# Mutating a nanobody against a bacterial DUF4325 protein

The target is a bacterial DUF4325 domain-containing protein: MTVYNFAEKFCKAPGPRTENIGPCSGEKFRVEVLEKWFEAGDPIEIDVSDTVLNFGPSFLSEAFGKIAIKFGEKRFYEIIHVSDKGNRNKKLKELIIKHVTIALSKSK

The starting nanobody, numbered sequentially along its chain: DVQLVESGGGLVQPGGSLRLSCAASESAFKGRIMAWYRQGPGEQRELVAVINPQGDVFYADSVKGRFTISRDNAKNMVYLLMSNLRPEDTAVYYCNRNLKGPWGQGTQVTVSS

Backbone model:
């Protein structure tokens, strides 16, 4: 499983919901990173150990919530994994579950 | 085809413990998020705990540190171990596969002295 270091490969910190609001957006992460991994069908292990800020609800909803709606709950958890290293990754696991659960409960 | 049956509720004193069970059909359970909700008297149904297929969990702030969700893939069972119960935990507890319904009958938990 490929390890994707968020700080090294994307941005040192997560940004806003969409790129027109500001850089490093949940939209950019979804479109440029997550969708490509889902289309290839390859699992990814996200590692946020080196990030400098916490992930906000707008980023999480736009990136992880929308990808879960597009590809489905079962596919989402087959592809998306988070590292077991450290407190930042532990917190991200909790936030992803929360926001994906909310997104799927509102979709048809 | 989707069958979800909650059990394990009852009357308990404050500070007590209960373990709720949710029996699911394989089609409802395999590869899916499983969650517990609750609805108190005159209240809306609220999310209590979630477990994903990878075993990662989320808890509502009101229960974090007191409740533990778990799953048994061999038995298609989801559990909610409730500890240090408070009167505010009094509710009908529901298990759900996809977080929208349909809802079962639930299991009543009453915390009273």
């Amino acid at each position: 499983m490929t390890v994707y270091n968020f700080a090294e490969k994307f941005c040192k910190a997560p940004g806003p919901r969409t790129e027109n609001i500001g850089p490093c957006s949940g939209e950019k992460f979804r479109v440029e990173v997550l969708e490509k991994w889902f289309e290839a069908g390859d699992p990814i292990e996200i590692d946020v150990s080196d990030t400098v800020l916490n992930f906000g609800p707008s980023f999480l909803s736009e990136a992880f919530g929308k990808i879960a709606i597009k590809f489905g709950e079962k596919r989402f958890y087959e592809i998306i994994h988070v590292s077991d290293k450290g407190n930042r990754n532990k917190k991200l696991k909790e936030l992803i579950i929360k926001h994906v659960t909310i997104a799927l409960s509102k979709s048809k | 085809d989707v069958q979800l049956v909650e059990s394990g509720g009852g009357l308990v004193q404050p500070g007590g413990s209960l373990r709720l069970s949710c029996a699911a059909s394989e089609s409802a359970f395999k590869g899916r998020i499983m969650a517990w909700y609750r609805q108190g008297p005159g209240e809306q149904r609220e999310l209590v705990a979630v477990i994903n297929p990878q075993g990662d969990v989320f808890y509502a702030d009101s229960v974090k540190g007191r409740f533990t969700i778990s799953r048994d893939n061999a038995k298609n069972m989801v559990y909610l171990l409730m500890s240090n119960l408070r009167p505010e935990d009094t509710a009908v507890y529901y298990c759900n596969r996809n977080l929208k319904g349909p809802w079962g009958q639930g299991t009543q938990v009453t915390v009273s002295s």

All structures here are computed, and every verdict on binding is derived from those models rather than measured.

1. Q54S/N98L is predicted to weaken binding. In the starting binder, Gln54 of CDR2 hydrogen-bonds to the backbone of the target's Tyr77 and Ile80 and rests against His81, while Asn98 of CDR3 only grazes the target's Ser105. Serine may be too short to reach that backbone, but the mutant cannot be placed reliably on the target, and neither mutation can be blamed alone.

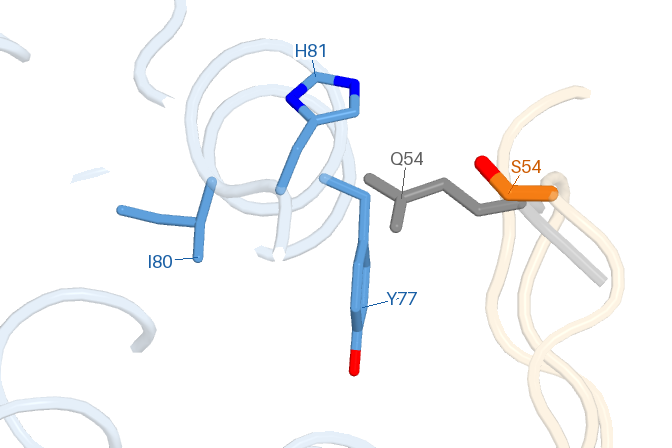
Q54S laid onto the earlier pose near Tyr77, Ile80 and His81, with the old side chain gray, the new one orange and target residues blue. Here and below, any dashes link polar atoms that lie close in one sampled model; the discussion ignores those that don't recur across predictions.

2. D56I/L99N is also predicted to weaken binding. The binder's Asp56, in CDR2, forms a salt bridge with the target's Lys93 and touches Ile97, and Leu99 in CDR3 leans on the target's Ser105. Isoleucine cannot pair with a charge, which is a plausible cost. However, the mutant's placement is uncertain, and the change at 99 could contribute.

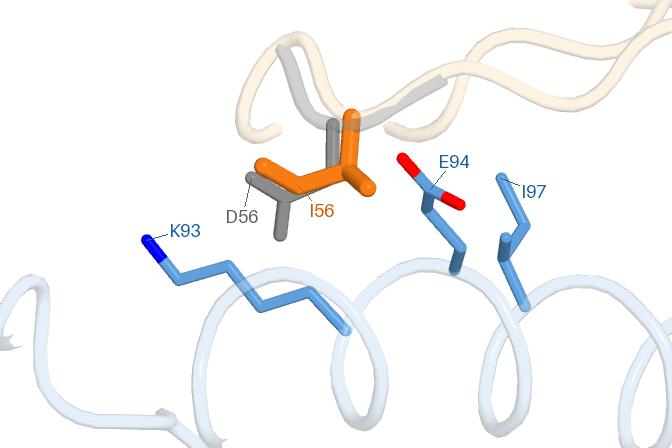
D56I with the target's Lys93, Glu94 and Ile97.

3. D56Y alone is predicted to weaken binding, again without a trustworthy model of the complex. Both replacements for Asp56 remove the negative charge facing the target's Lys93, which suggests that the salt bridge is worth keeping. The starting sequence remains the best design so far.

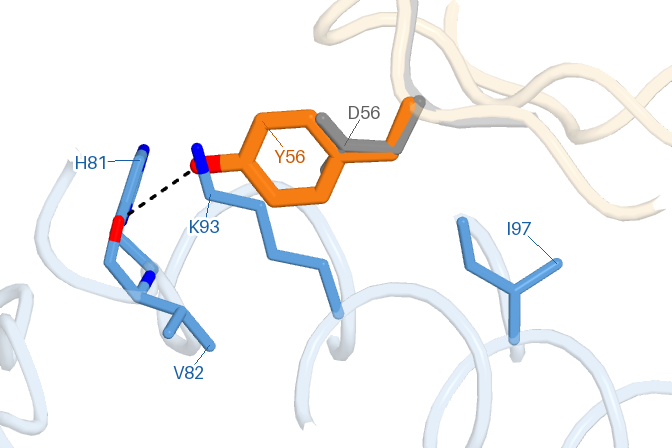
D56Y with the target's His81, Val82, Lys93 and Ile97.

4. F58L/L99Y is predicted to strengthen binding greatly and becomes the best design so far. In CDR2, Leu58 keeps phenylalanine's contacts with the target's Ile97 and Lys98 and adds Glu94, although the binder's framework Lys64 loses its salt bridge to that glutamate. Tyr99 gives up the target's Ser105 and just brushes Glu73. A smaller, branched side chain at 58 may fit the helix better, but this mutant cannot separate the two mutations.

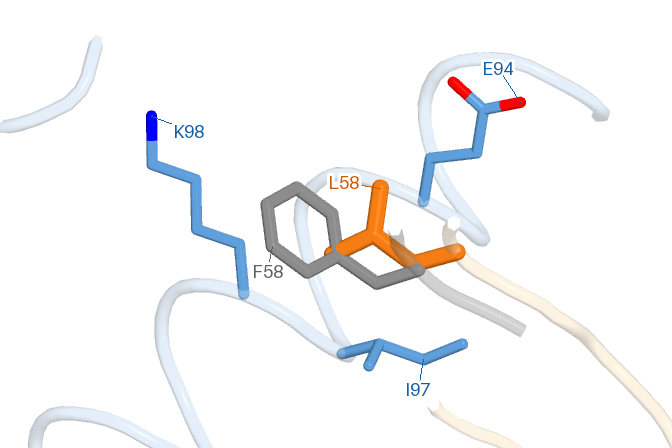
F58L with the target's Glu94, Ile97 and Lys98.

5. N98P leaves predicted binding about the same and is not kept. In the best design so far, the binder's Asn98 hydrogen-bonds to the target's Thr101, whereas proline simply sits against that residue. Nonpolar contact may be making up for the lost bond, or the bond may contribute little.

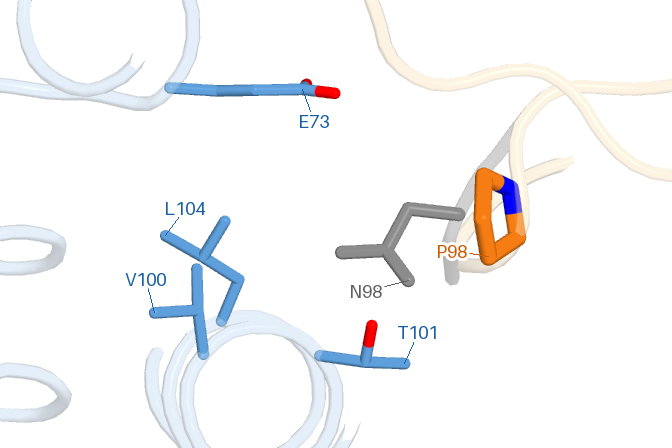
N98P with the target's Glu73, Val100, Thr101 and Leu104.

6. G101E is predicted to strengthen binding by a wide margin and is carried forward. Neither glycine nor glutamate at this CDR3 position makes lasting contact with the target, so direct contacts do not explain the gain. The binder's Asn98 does acquire a hydrogen bond to the backbone of the target's Thr101. Since glycine is unusually flexible, replacing it may help settle the loop.

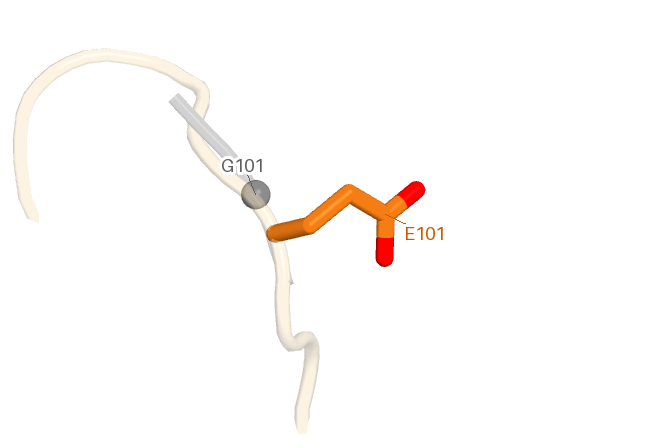
G101E, with no target residue close enough to be drawn.

7. R32Y is predicted to weaken binding sharply. The binder's Arg32, in CDR1, lies against the target's Glu73 and forms a salt bridge with it. Tyrosine keeps the contact but lacks the positive charge, a likely reason for the decline. Elsewhere, the binder's Ile33 now touches the target's Thr101, while Asn98 loses its bond to that residue's backbone.

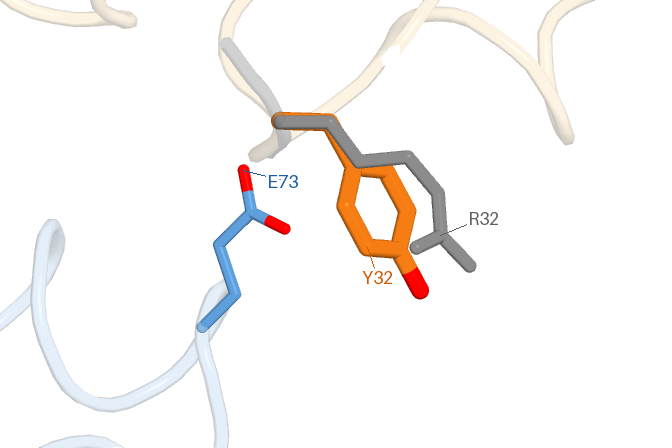
R32Y with the target's Glu73.

8. L58F, a return to the original residue, is predicted to weaken binding greatly. Phenylalanine still meets the target's Ile97 and Lys98 but loses Glu94, and the binder's Lys64 recovers its salt bridge to that glutamate. This reversal isolates position 58 and supports leucine as a contributor to the gain in mutant 4. It also shows that an extra salt bridge need not mean a better design.

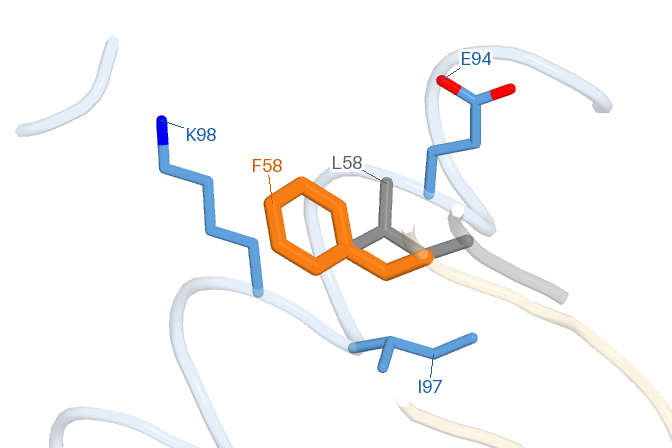
L58F with the target's Glu94, Ile97 and Lys98.

9. I33A is predicted to strengthen binding and joins the best design so far. Like isoleucine, alanine at this CDR1 position touches the target's Tyr77 and hydrogen-bonds to Glu73 through its own backbone, which needs no particular side chain. The differences appear in CDR3. The binder's Asn98 trades its bond to the target's Thr101 backbone for one to Glu73 and settles against Leu104, while the binder's Lys100 gains a bond to the Leu104 backbone. Removing bulk may let the loops seat more closely.

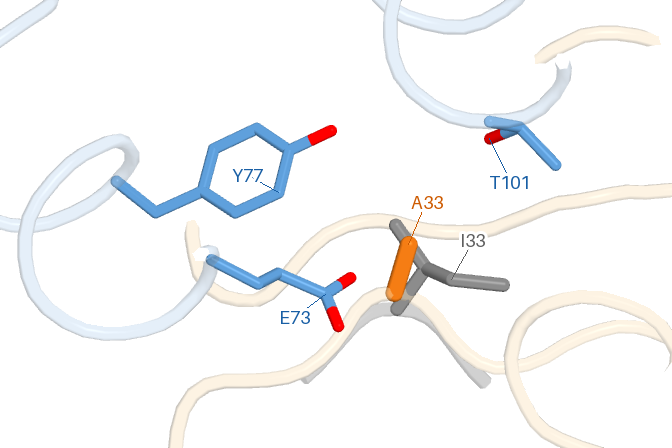
I33A with the target's Glu73, Tyr77 and Thr101.

10. With R32F, binding is predicted to weaken. The ring lies against the target's Glu73 and Lys74 but cannot form arginine's salt bridge, and the binder's Lys100 slips off the target's Ser105. Reaching another residue apparently does not repay the lost charge pairing.

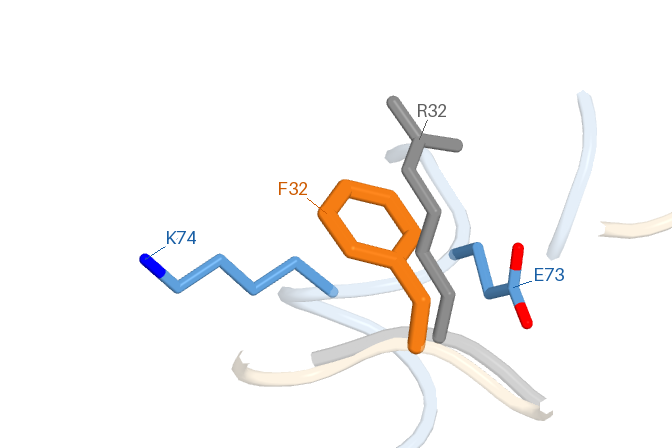
R32F with the target's Glu73 and Lys74.

11. P53G is predicted to weaken binding substantially. The binder's Pro53, in CDR2, rests on the target's Tyr77, whereas glycine makes no consistent contact. The binder's Ala33 also leaves Tyr77, Arg32 no longer lies snugly against Glu73, and Asn98 moves from the target's Leu104 toward Thr101. Proline probably supplies both a nonpolar surface for the aromatic ring and a stiff backbone that keeps neighboring contacts aligned.

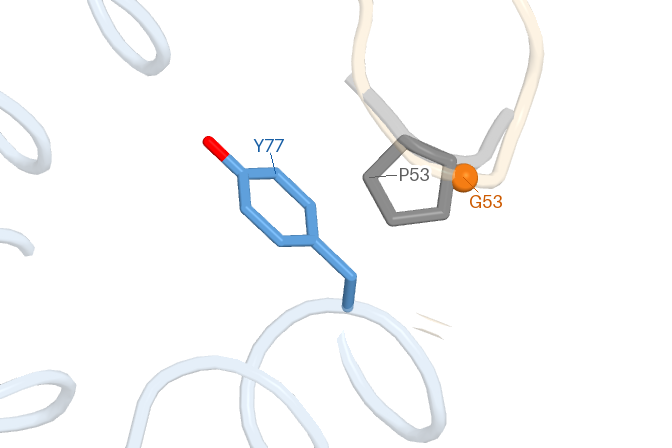
P53G with the target's Tyr77.

12. R32Y, now tried alongside Ala33, is predicted to weaken binding here too. Like phenylalanine, tyrosine touches the target's Glu73 and Lys74 without a salt bridge. In CDR3, Asn98 loses its bond to Glu73, and Lys100 loses both its bond to the target's Leu104 backbone and its contact with Ser105. The effect of a CDR1 mutation can thus spread to another loop.

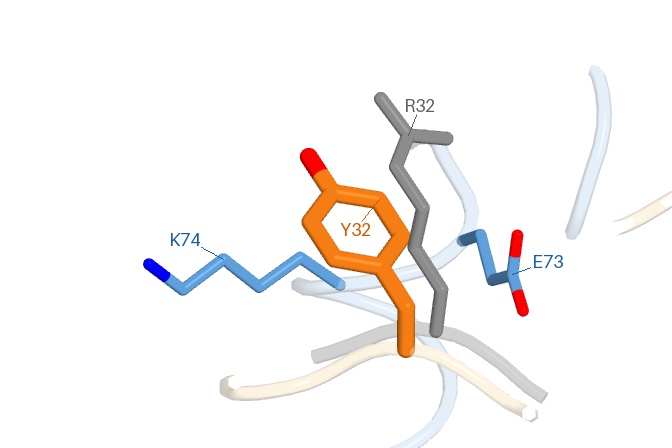
R32Y with the target's Glu73 and Lys74.

13. L58H is predicted to weaken binding. In the best design so far, Leu58 lies against the target's Ile97 and Lys98. Histidine keeps Lys98, touches and hydrogen-bonds to Glu94, and lets the binder's Lys64 salt bridge return, but it abandons Ile97. Taken with phenylalanine, which keeps Ile97 and still fares worse than leucine, this suggests that the site prefers a branched aliphatic shape to a flat ring.

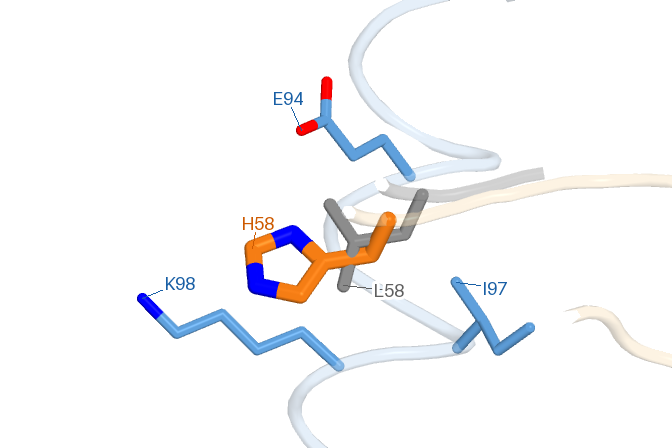
L58H with the target's Glu94, Ile97 and Lys98.

14. For A33W, the prediction is much weaker binding. The binder's Ala33 sits against the target's Tyr77, close enough for its backbone to bond to Glu73. Tryptophan probably cannot fit in that space, although the mutant's position is too uncertain to say which contacts survive.

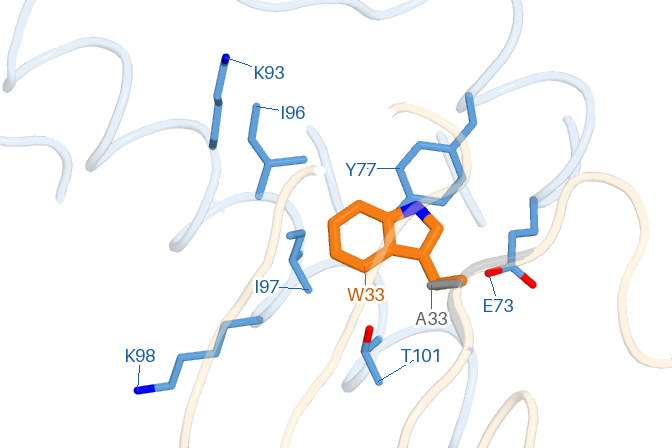
A33W laid onto the earlier pose, with target residues including Glu73, Tyr77, Ile97 and Thr101.

15. R32S is predicted to weaken binding. Serine hydrogen-bonds to the target's Glu73 but offers neither arginine's salt bridge nor its side-by-side contact. A small polar residue now joins the aromatic ones in falling short, so the missing positive charge is a better common explanation than size.

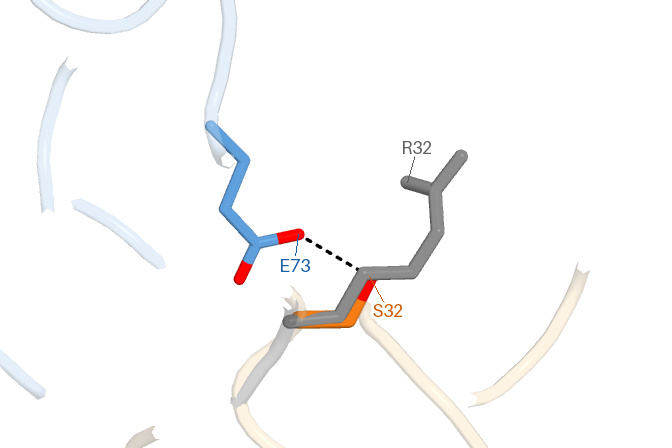
R32S with the target's Glu73.

16. A33Y is predicted to weaken binding severely. As with tryptophan, no dependable arrangement of the complex emerges to replace alanine's fit beside the target's Glu73 and Tyr77. Alanine outperforms isoleucine and both large rings, a pattern consistent with a cramped site.

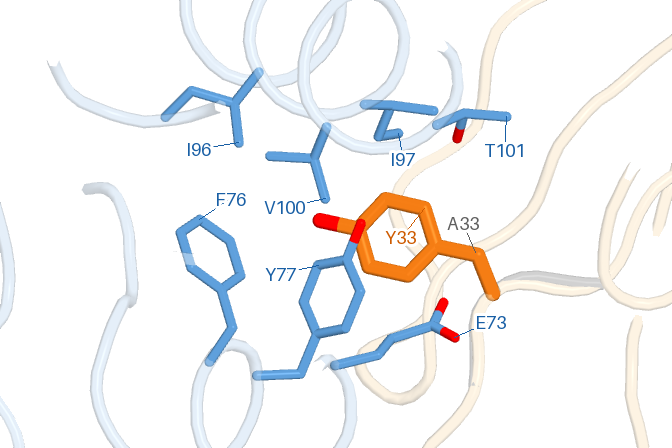
A33Y laid onto the earlier pose, with target residues including Glu73, Phe76, Tyr77 and Ile97.

17. N52Y/N98K is predicted to weaken binding greatly. The binder's Asn52, in CDR2, contacts the target's Tyr77 and Ile97, while Asn98 bonds to Glu73 and touches Leu104. Both replacements are larger and could crowd the interface, but the mutant has no reliable placement, and their separate effects are unknown.

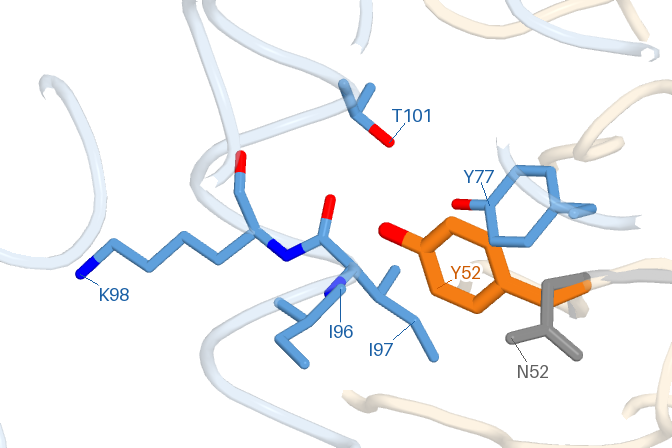
N52Y laid onto the earlier pose, with the target's Tyr77, Ile96, Ile97, Lys98 and Thr101.

The best design overall is mutant 9, which carries I33A/F58L/L99Y/G101E. It has a confidently modelled interface and is predicted to bind far more strongly than the start.

Its sequence is: DVQLVESGGGLVQPGGSLRLSCAASESAFKGRAMAWYRQGPGEQRELVAVINPQGDVLYADSVKGRFTISRDNAKNMVYLLMSNLRPEDTAVYYCNRNYKEPWGQGTQVTVSS

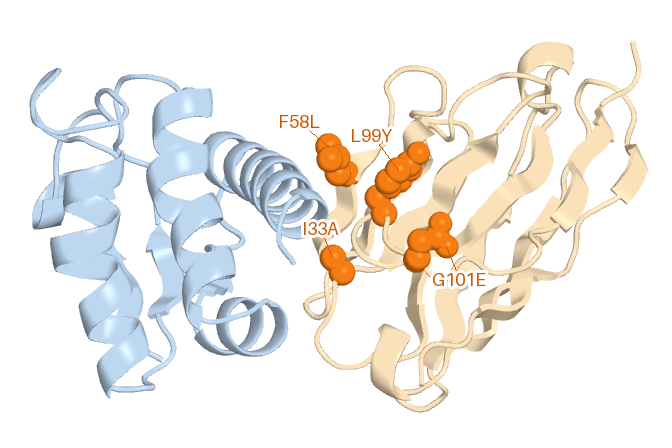
The final complex, with the target pale blue, the binder pale orange and side chains that differ from the start as orange spheres.

Against this target, the predictions favor a binder with arginine at 32 to pair with the target's Glu73, and aspartate at 56 to pair with Lys93. Beside the target's Tyr77 they favor tiny alanine at 33 and rigid proline at 53, and against Ile97 and Lys98 they favor leucine at 58. Glutamate is preferred to glycine at binder position 101, apparently through an indirect effect.

Other binder residues complete the modelled interface with less evidence for their individual roles. Val50 and Asn52 cover the target's Ile97, with Asn52 also touching Tyr77, and Gln54 bonds to the backbone of Tyr77 and Ile80. Asn98 reaches the target's Glu73 and Leu104, while Lys100 bonds to the backbone of Leu104 and Ser107. Tyr99 is retained but is never tested alone.

The predictions argue against uncharged replacements at 32 or 56, bulk at 33, glycine at 53, and phenylalanine or histidine at 58, even when these bring a new polar contact with the target's Glu94.